# Reading the interface between a minibinder and ArsD

An isoleucine sits on a helix of ArsD, an arsenite metallochaperone from Bacillaceae, offering a greasy foothold one turn from a charged glutamate. A 79-residue helical minibinder is modelled across this spot and the nearby loops. All structures and outcomes here are computed predictions, and none has been tested experimentally.

Target sequence: MKIDIFDPAMCCATGVCGPSVDPVLTRVANTIFLLEKRGIDIHRYNLTNDTEAFISNTTIQKLLDEKGSDALPATIVDGELVKEGTYPTNEEFARWSNVNEKDLIVETPSSKTTGIDLNSLKK

Starting binder: GSREIRFLRLIFIIFVREARRNPGHRRYFARQARKVARKMIRRGNSRQLRRALRRLRKTLDDDELDEFIDVLRDYLRNQ

Backbone model:
């Protein structure tokens, strides 16, 4: 099972490239990271940086020919187009990957930072 | 092959039109269009490139077409 995500030309992969945080892009980036950690074959391609991936995928070629760049972002699972125009939800990612949606919960650095033993500081 | 050249032509058209749609990012999209044009020129034979230019002429306005022609001129000069 293989998930390929095709980003538009000016996609900020982290969600934090501009003056404000994009929560959808940040969620997608975290979900892809968690799926990669679980050994899921998931890859992300940008139209401007990864043109060869677009050239080698007939499904994305047909989509762009029919609808233009507004069809991006697009998600292809095992060669089949399953999402266009928007990123998948965590429920969709979980379904395609055969993982529990709860395993795609966003981990924040602040929760790990507070894991420092405050009891040793208190006495 | 010829399918690859047709798709690169499509991508070129997308980028030149994005430059028009997004004036604040015009230089970015023009640069991307130039990269795609170079790829077309490297990969196409003269017949494929003449066909691609003919189709671009029918599809693009003069300013949009000039991007491809500029790249072609630079490539032929530098070989």
């Amino acid at each position: 099972m293989k998930i390929d995500i095709f980003d538009p030309a000016m996609c900020c992969a982290t969600g934090v490239c501009g003056p404000s945080v994009d929560p959808v892009l940040t969620r997608v980036a975290n979900t892809i990271f968690l799926l990669e950690k679980r050994g899921i074959d998931i890859h992300r391609y940008n139209l401007t940086n990864d043109t060869e991936a677009f050239i080698s995928n007939t499904t994305i070629q047909k989509l762009l020919d029919e609808k233009g760049s507004d069809a991006l972002p697009a998600t292809i699972v095992d060669g089949e187009l399953v999402k266009e125009g928007t990123y998948p939800t965590n429920e969709e990612f979980a379904r395609w990957s055969n993982v529990n949606e709860k395993d795609l919960i966003v981990e924040t650095p602040s929760s790990k930072t507070t894991g420092i033993d405050l009891n040793s500081l208190k006495k | 092959g010829s399918r690859e050249i047709r798709f690169l032509r499509l991508i070129f058209i997308i980028f030149v039109r994005e430059a028009r749609r997004n004036p604040g990012h015009r230089r970015y999209f023009a640069r991307q269009a130039r990269k795609v044009a170079r790829k077309m020129i490297r990969r196409g034979n003269s017949r494929q490139l003449r066909r691609a230019l003919r189709r671009l002429r029918k599809t693009l306005d003069d300013d949009e077409l000039d991007e491809f022609i500029d790249v072609l001129r630079d490539y032929l000069r530098n070989q």

The isoleucine is target I55, and the glutamate is target E52. Each trial makes one swap in the parent, meaning the best binder so far.

## Along the target's loops

Trial 1 makes E18W in the binder's first helix. Computationally, it binds less well than the parent. E18 hydrogen-bonds to target S69 while sitting near the like charge of target D70. Tryptophan removes that charge but adds bulk that may be hard to house. The variant has no reliable pose to check this against.

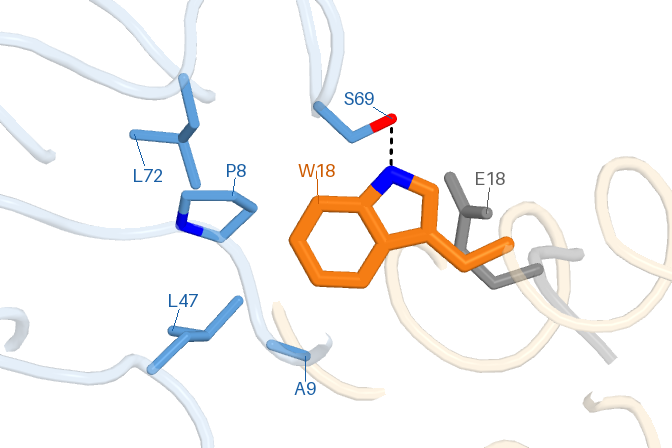
E18W near target A9, L47 and S69, with the old side chain in gray, the new one in orange and target residues in blue. Each close-up shows one of several predicted models, with close polar atoms joined by dashes; the text follows the consensus of the predictions, so the two can differ.

After Y28E in the second helix, trial 2 is expected to lose affinity. The tyrosine lies against target M10 and T48, hydrogen-bonding to T48 and the backbone of A9. Glutamate's placement is uncertain, but it has neither a ring to pack nor a hydroxyl to donate a hydrogen bond.

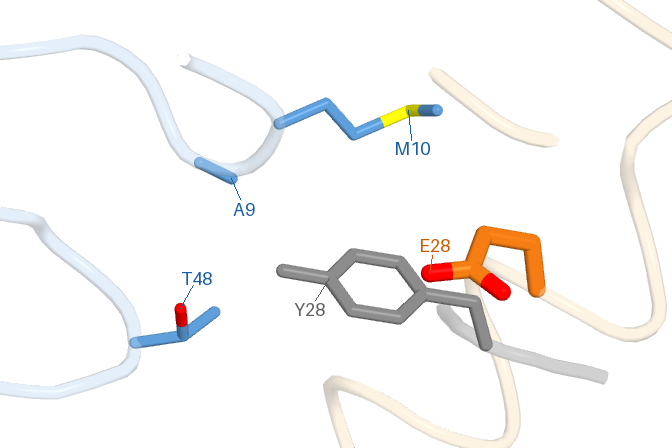
Y28E beside target A9, M10 and T48.

With Q32K in trial 3, the modelled association seems to improve. Glutamine, on the second helix, simply rests against target T48. Lysine keeps that contact and hydrogen-bonds to the T48 backbone and target N49, suggesting that its long reach and amino tip suit this polar loop. Elsewhere, hydrogen bonds from binder R3 to target Q61 and binder E18 to target S69 disappear, as does the like-charge pairing of binder E4 with target E52. Q32K is carried forward.

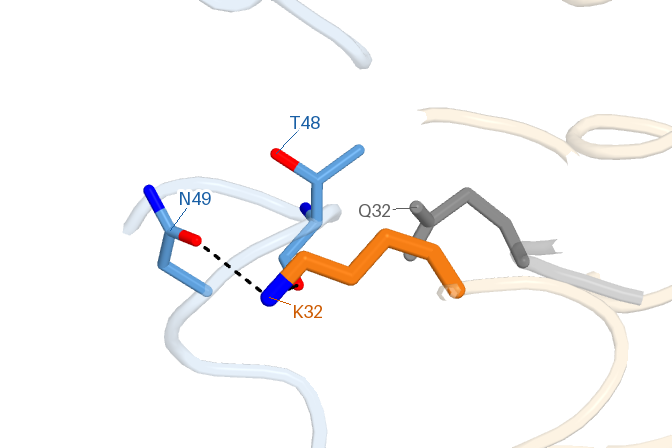
Q32K beside target T48 and N49.

## The second helix and target E52

The likely effect of R43Y in trial 4 is weaker predicted binding. Binder R43 forms a salt bridge with target E52, which a neutral tyrosine cannot reproduce. No dependable pose emerges, so the lost charge pair is an inferred cause.

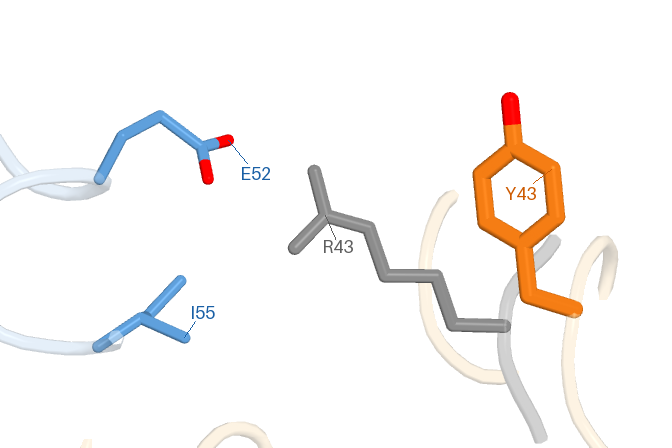
R43Y near target E52 and I55.

Trial 5, the R43P variant, is predicted to bind far less tightly than the parent. Proline also gives up the salt bridge, and it lacks the backbone hydrogen that helps hold a helix together. That could explain the larger penalty, although the geometry is unresolved.

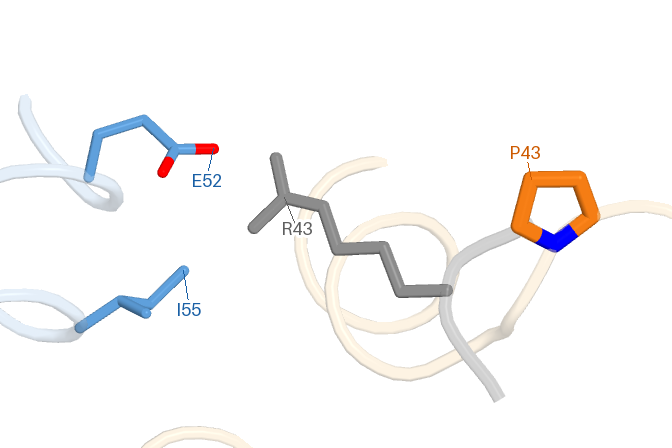
R43P laid onto the parent's pose, near target E52 and I55.

## The middle of the first helix

Trial 6 evaluates L10D, which badly hurts computed binding. The leucine nestles against target L64, whereas the aspartate variant cannot be placed with confidence. Pressing a charge against a hydrophobic neighbor probably means shedding water for little return.

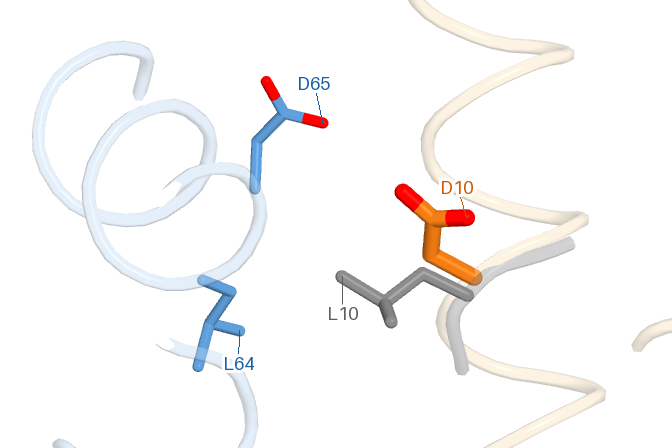
L10D beside target L64 and D65.

In trial 7, the binder carrying I14S compares very unfavorably with the parent in computed binding. I14 leans on target S69. Although that partner is polar, isoleucine's bulk may provide a fit that little serine cannot. Where the serine ends up is unclear.

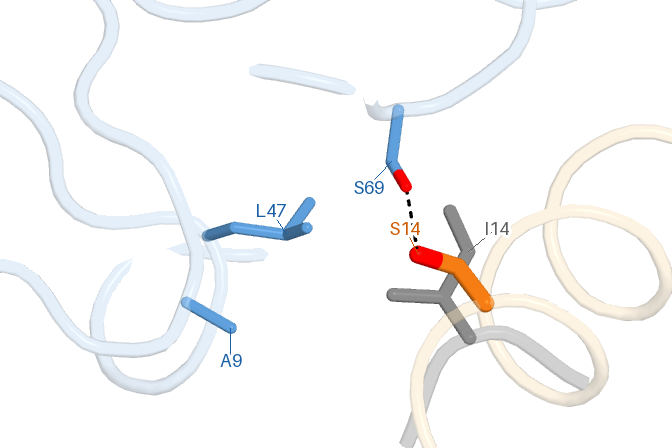
I14S near target A9, L47 and S69.

After F15I in trial 8, predicted affinity falls. The phenylalanine spans target L47 and T48, but isoleucine reaches only T48. Binder Y28 also stops packing against T48, and binder K32 loses its hydrogen bond to that residue's backbone. The ring appears to help seat its neighbors as well as cover the loop.

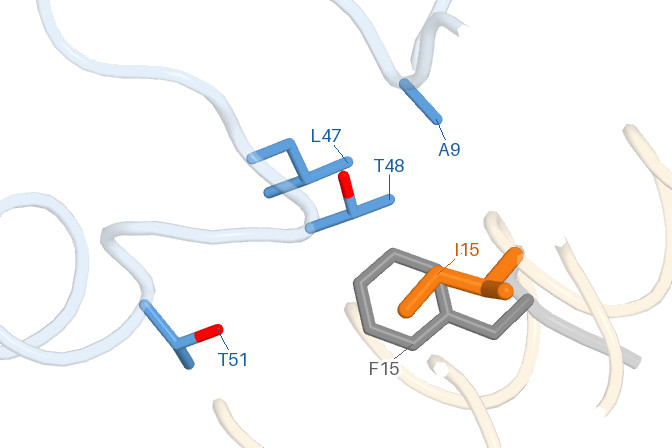
F15I among target A9, L47, T48 and T51.

With L8A in trial 9, the modelled association deteriorates sharply. Binder L8 meets target I55, one hydrophobic side chain against another. Alanine is probably too short to fill that space, though the variant yields no trustworthy arrangement to inspect.

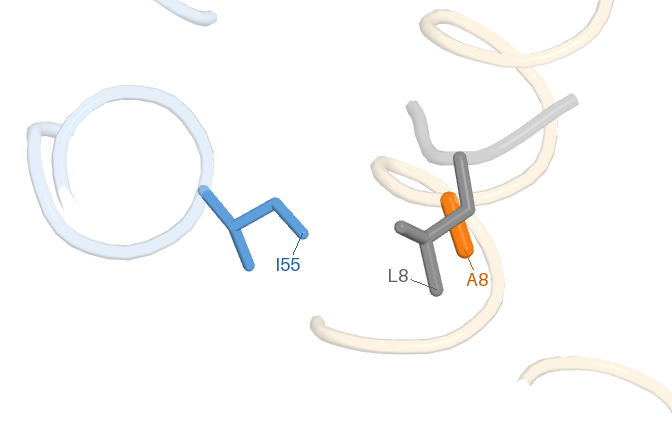
L8A beside target I55.

## The second helix and target T48

Trial 10 makes Y28Q, and the expected effect is much weaker binding. In this parent, Y28 both packs against and hydrogen-bonds to target T48. Glutamine can form hydrogen bonds too, yet the variant finds no convincing pose. Together with Y28E, this suggests that polarity cannot stand in for the ring.

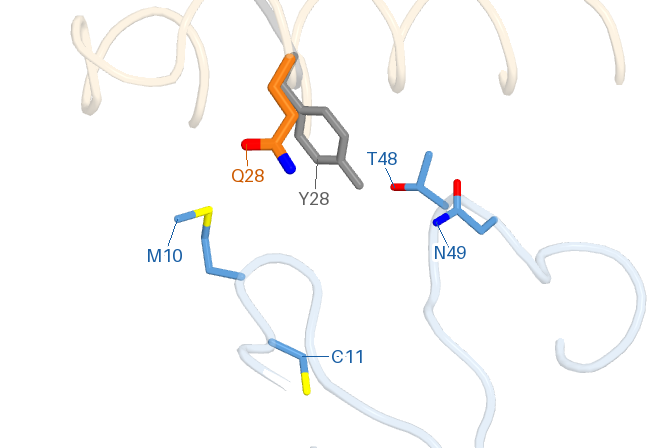
Y28Q near target M10, C11, T48 and N49.

The F29Y variant of trial 11 is predicted to bind less tightly. Binder F29 is tucked against target A9, M10 and T48. Tyrosine adds only a hydroxyl, which may lack room or a polar partner here, but its contacts cannot be assigned.

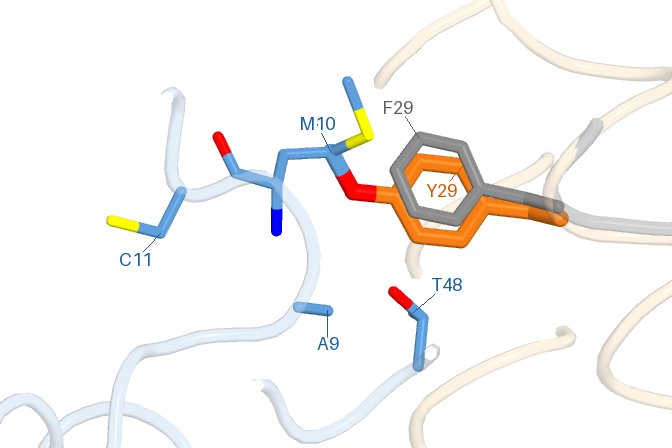
F29Y among target A9, M10, C11 and T48.

Trial 12 tests K32F, which greatly harms modelled binding. Phenylalanine cannot supply lysine's hydrogen bonds to target N49 and the T48 backbone, and the complex becomes ill-defined. A flexible polar side chain seems to suit this position better than a rigid ring.

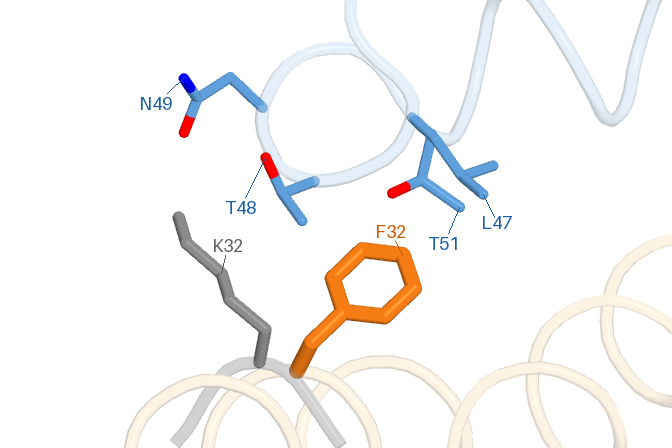
K32F laid onto the parent's pose, near target L47, T48, N49 and T51.

## The first helix's contact face

Computationally, E4Y in trial 13 binds far worse than the parent. Binder E4 rests against target I55, a seemingly reasonable partner for an aromatic ring, yet the variant has no well-defined pose. The contacts do not explain a loss this large.

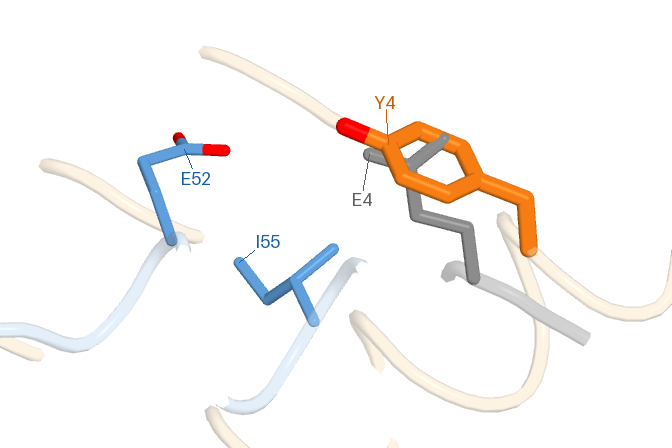
E4Y near target E52 and I55.

After F7V in trial 14, the binder is predicted to gain substantially in affinity. F7 touches target F54, I55, Q61 and L64. Valine gives up F54, keeps the others and adds D65. Binder R3 now lies along target Q61, K62 and D65, while binder F29 leaves target A9. The smaller hydrophobe may let the first helix settle more snugly against the target. F7V joins Q32K in the parent.

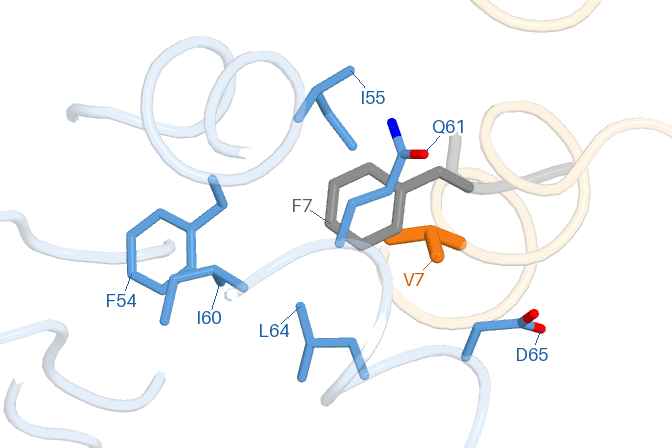
F7V among target F54, I55, Q61, L64 and D65.

With F15I made on this new parent in trial 15, predicted association weakens. Here the ring covers target A9, L47 and T48, and isoleucine again retains only T48. Binder V7 loses target L64 and D65, and binder L10 loses target G68. Binder E18 and F29 pick up target A9, apparently too little to compensate.

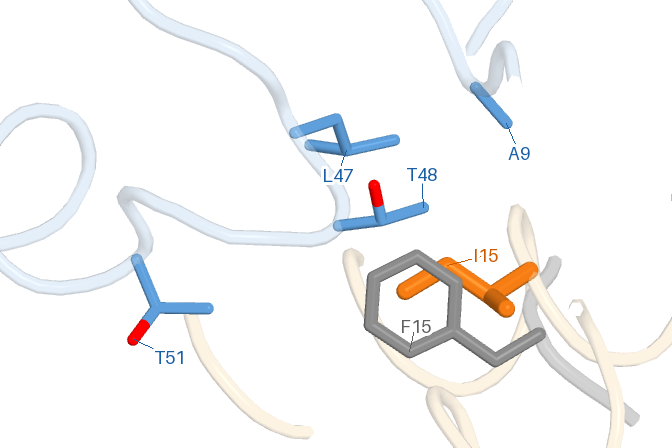
F15I near target A9, L47, T48 and T51.

The predicted effect of R3N in trial 16 is much weaker binding. Arginine stretches along target Q61, K62 and D65, forming a salt bridge with D65, whereas asparagine only grazes Q61. Binder V7 slips off target L64 and D65, and binder L10 off G68. New packing of binder R6 and L10 against target D65, and binder F29 against target A9, does not make up the difference. Both length and charge probably matter.

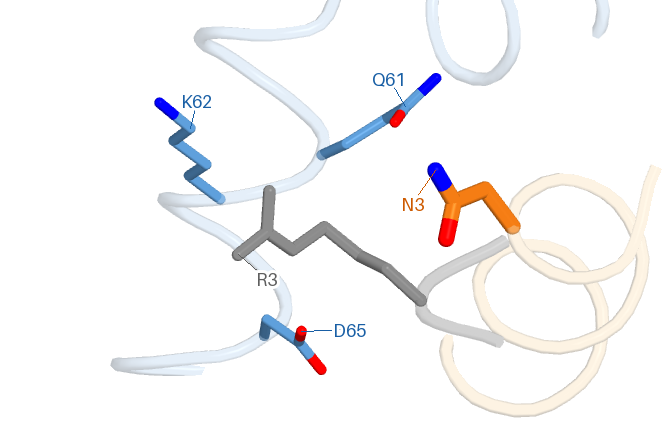
R3N beside target Q61, K62 and D65.

## The outer scaffold and the I55 patch

In trial 17, the D62P variant is predicted to bind about as tightly as the parent. The position lies in the binder's fourth helix, where neither residue makes lasting contact with the target. That may be why even proline is tolerated. The parent stays unchanged.

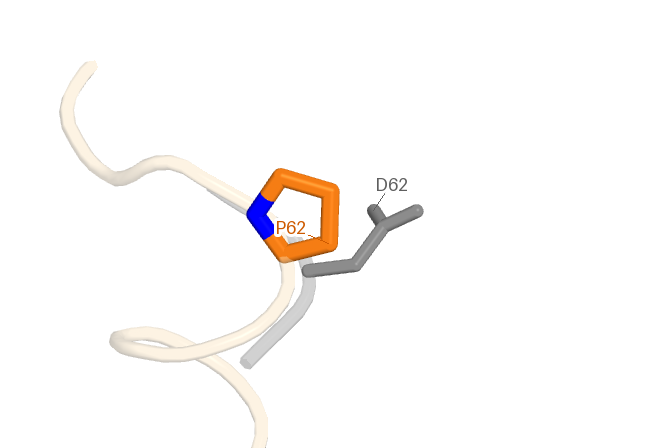
D62P, with no target residue close enough to draw.

Trial 18 evaluates L8F, which severely hurts predicted binding. Leucine and phenylalanine both touch target I55, so the contacts alone do not explain the result. Taken with L8A, it suggests a position that is particular about size and shape.

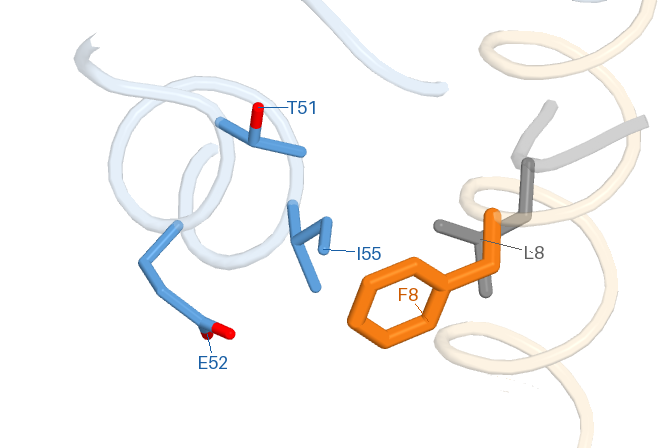
L8F near target T51, E52 and I55.

## What ArsD wants from a binder

The best design carries Q32K and F7V. It is predicted to bind far better than the start, with a confidently modelled interface.

Final binder: GSREIRVLRLIFIIFVREARRNPGHRRYFARKARKVARKMIRRGNSRQLRRALRRLRKTLDDDELDEFIDVLRDYLRNQ

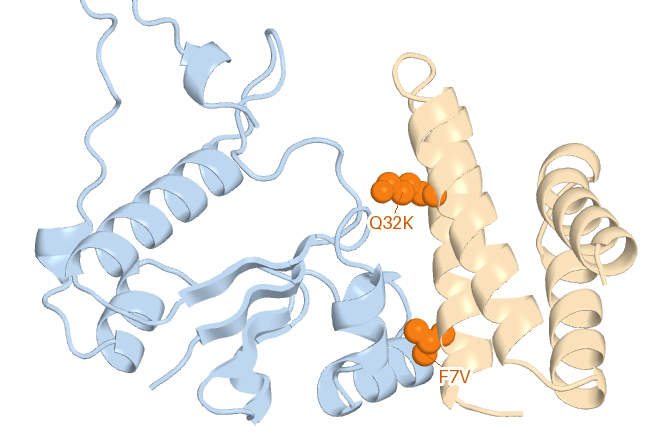
The final complex, with the target in pale blue, the binder in pale orange and the side chains from F7V and Q32K as orange spheres.

The predictions favor a carefully sized hydrophobic face on the binder's first helix. That means compact valine at 7, leucine at 8 against target I55, leucine at 10 against target L64, isoleucine at 14 against target L47 and S69, and phenylalanine at 15 across target A9, L47 and T48. On the second helix, they favor the rings of Y28 and F29 and the flexible K32, all gathered around target T48. In the final model K32 keeps only its packing, so its earlier hydrogen bonds may not be essential.

Around this core, the predictions favor long, positive side chains facing the target's acids: binder R3 at target D65, and binder R43 at target E52. Binder R6 and K39 form similar salt bridges, though no trial probes them.

They disfavor charging position 10, shrinking 8 or 14, removing the rings at 15 or 28, adding a hydroxyl at 29, and neutralizing 3 or 43, especially with proline at 43. Extra bulk is no shortcut either, since new aromatic rings at 4, 8, 18, 32 and 43 all lower predicted binding.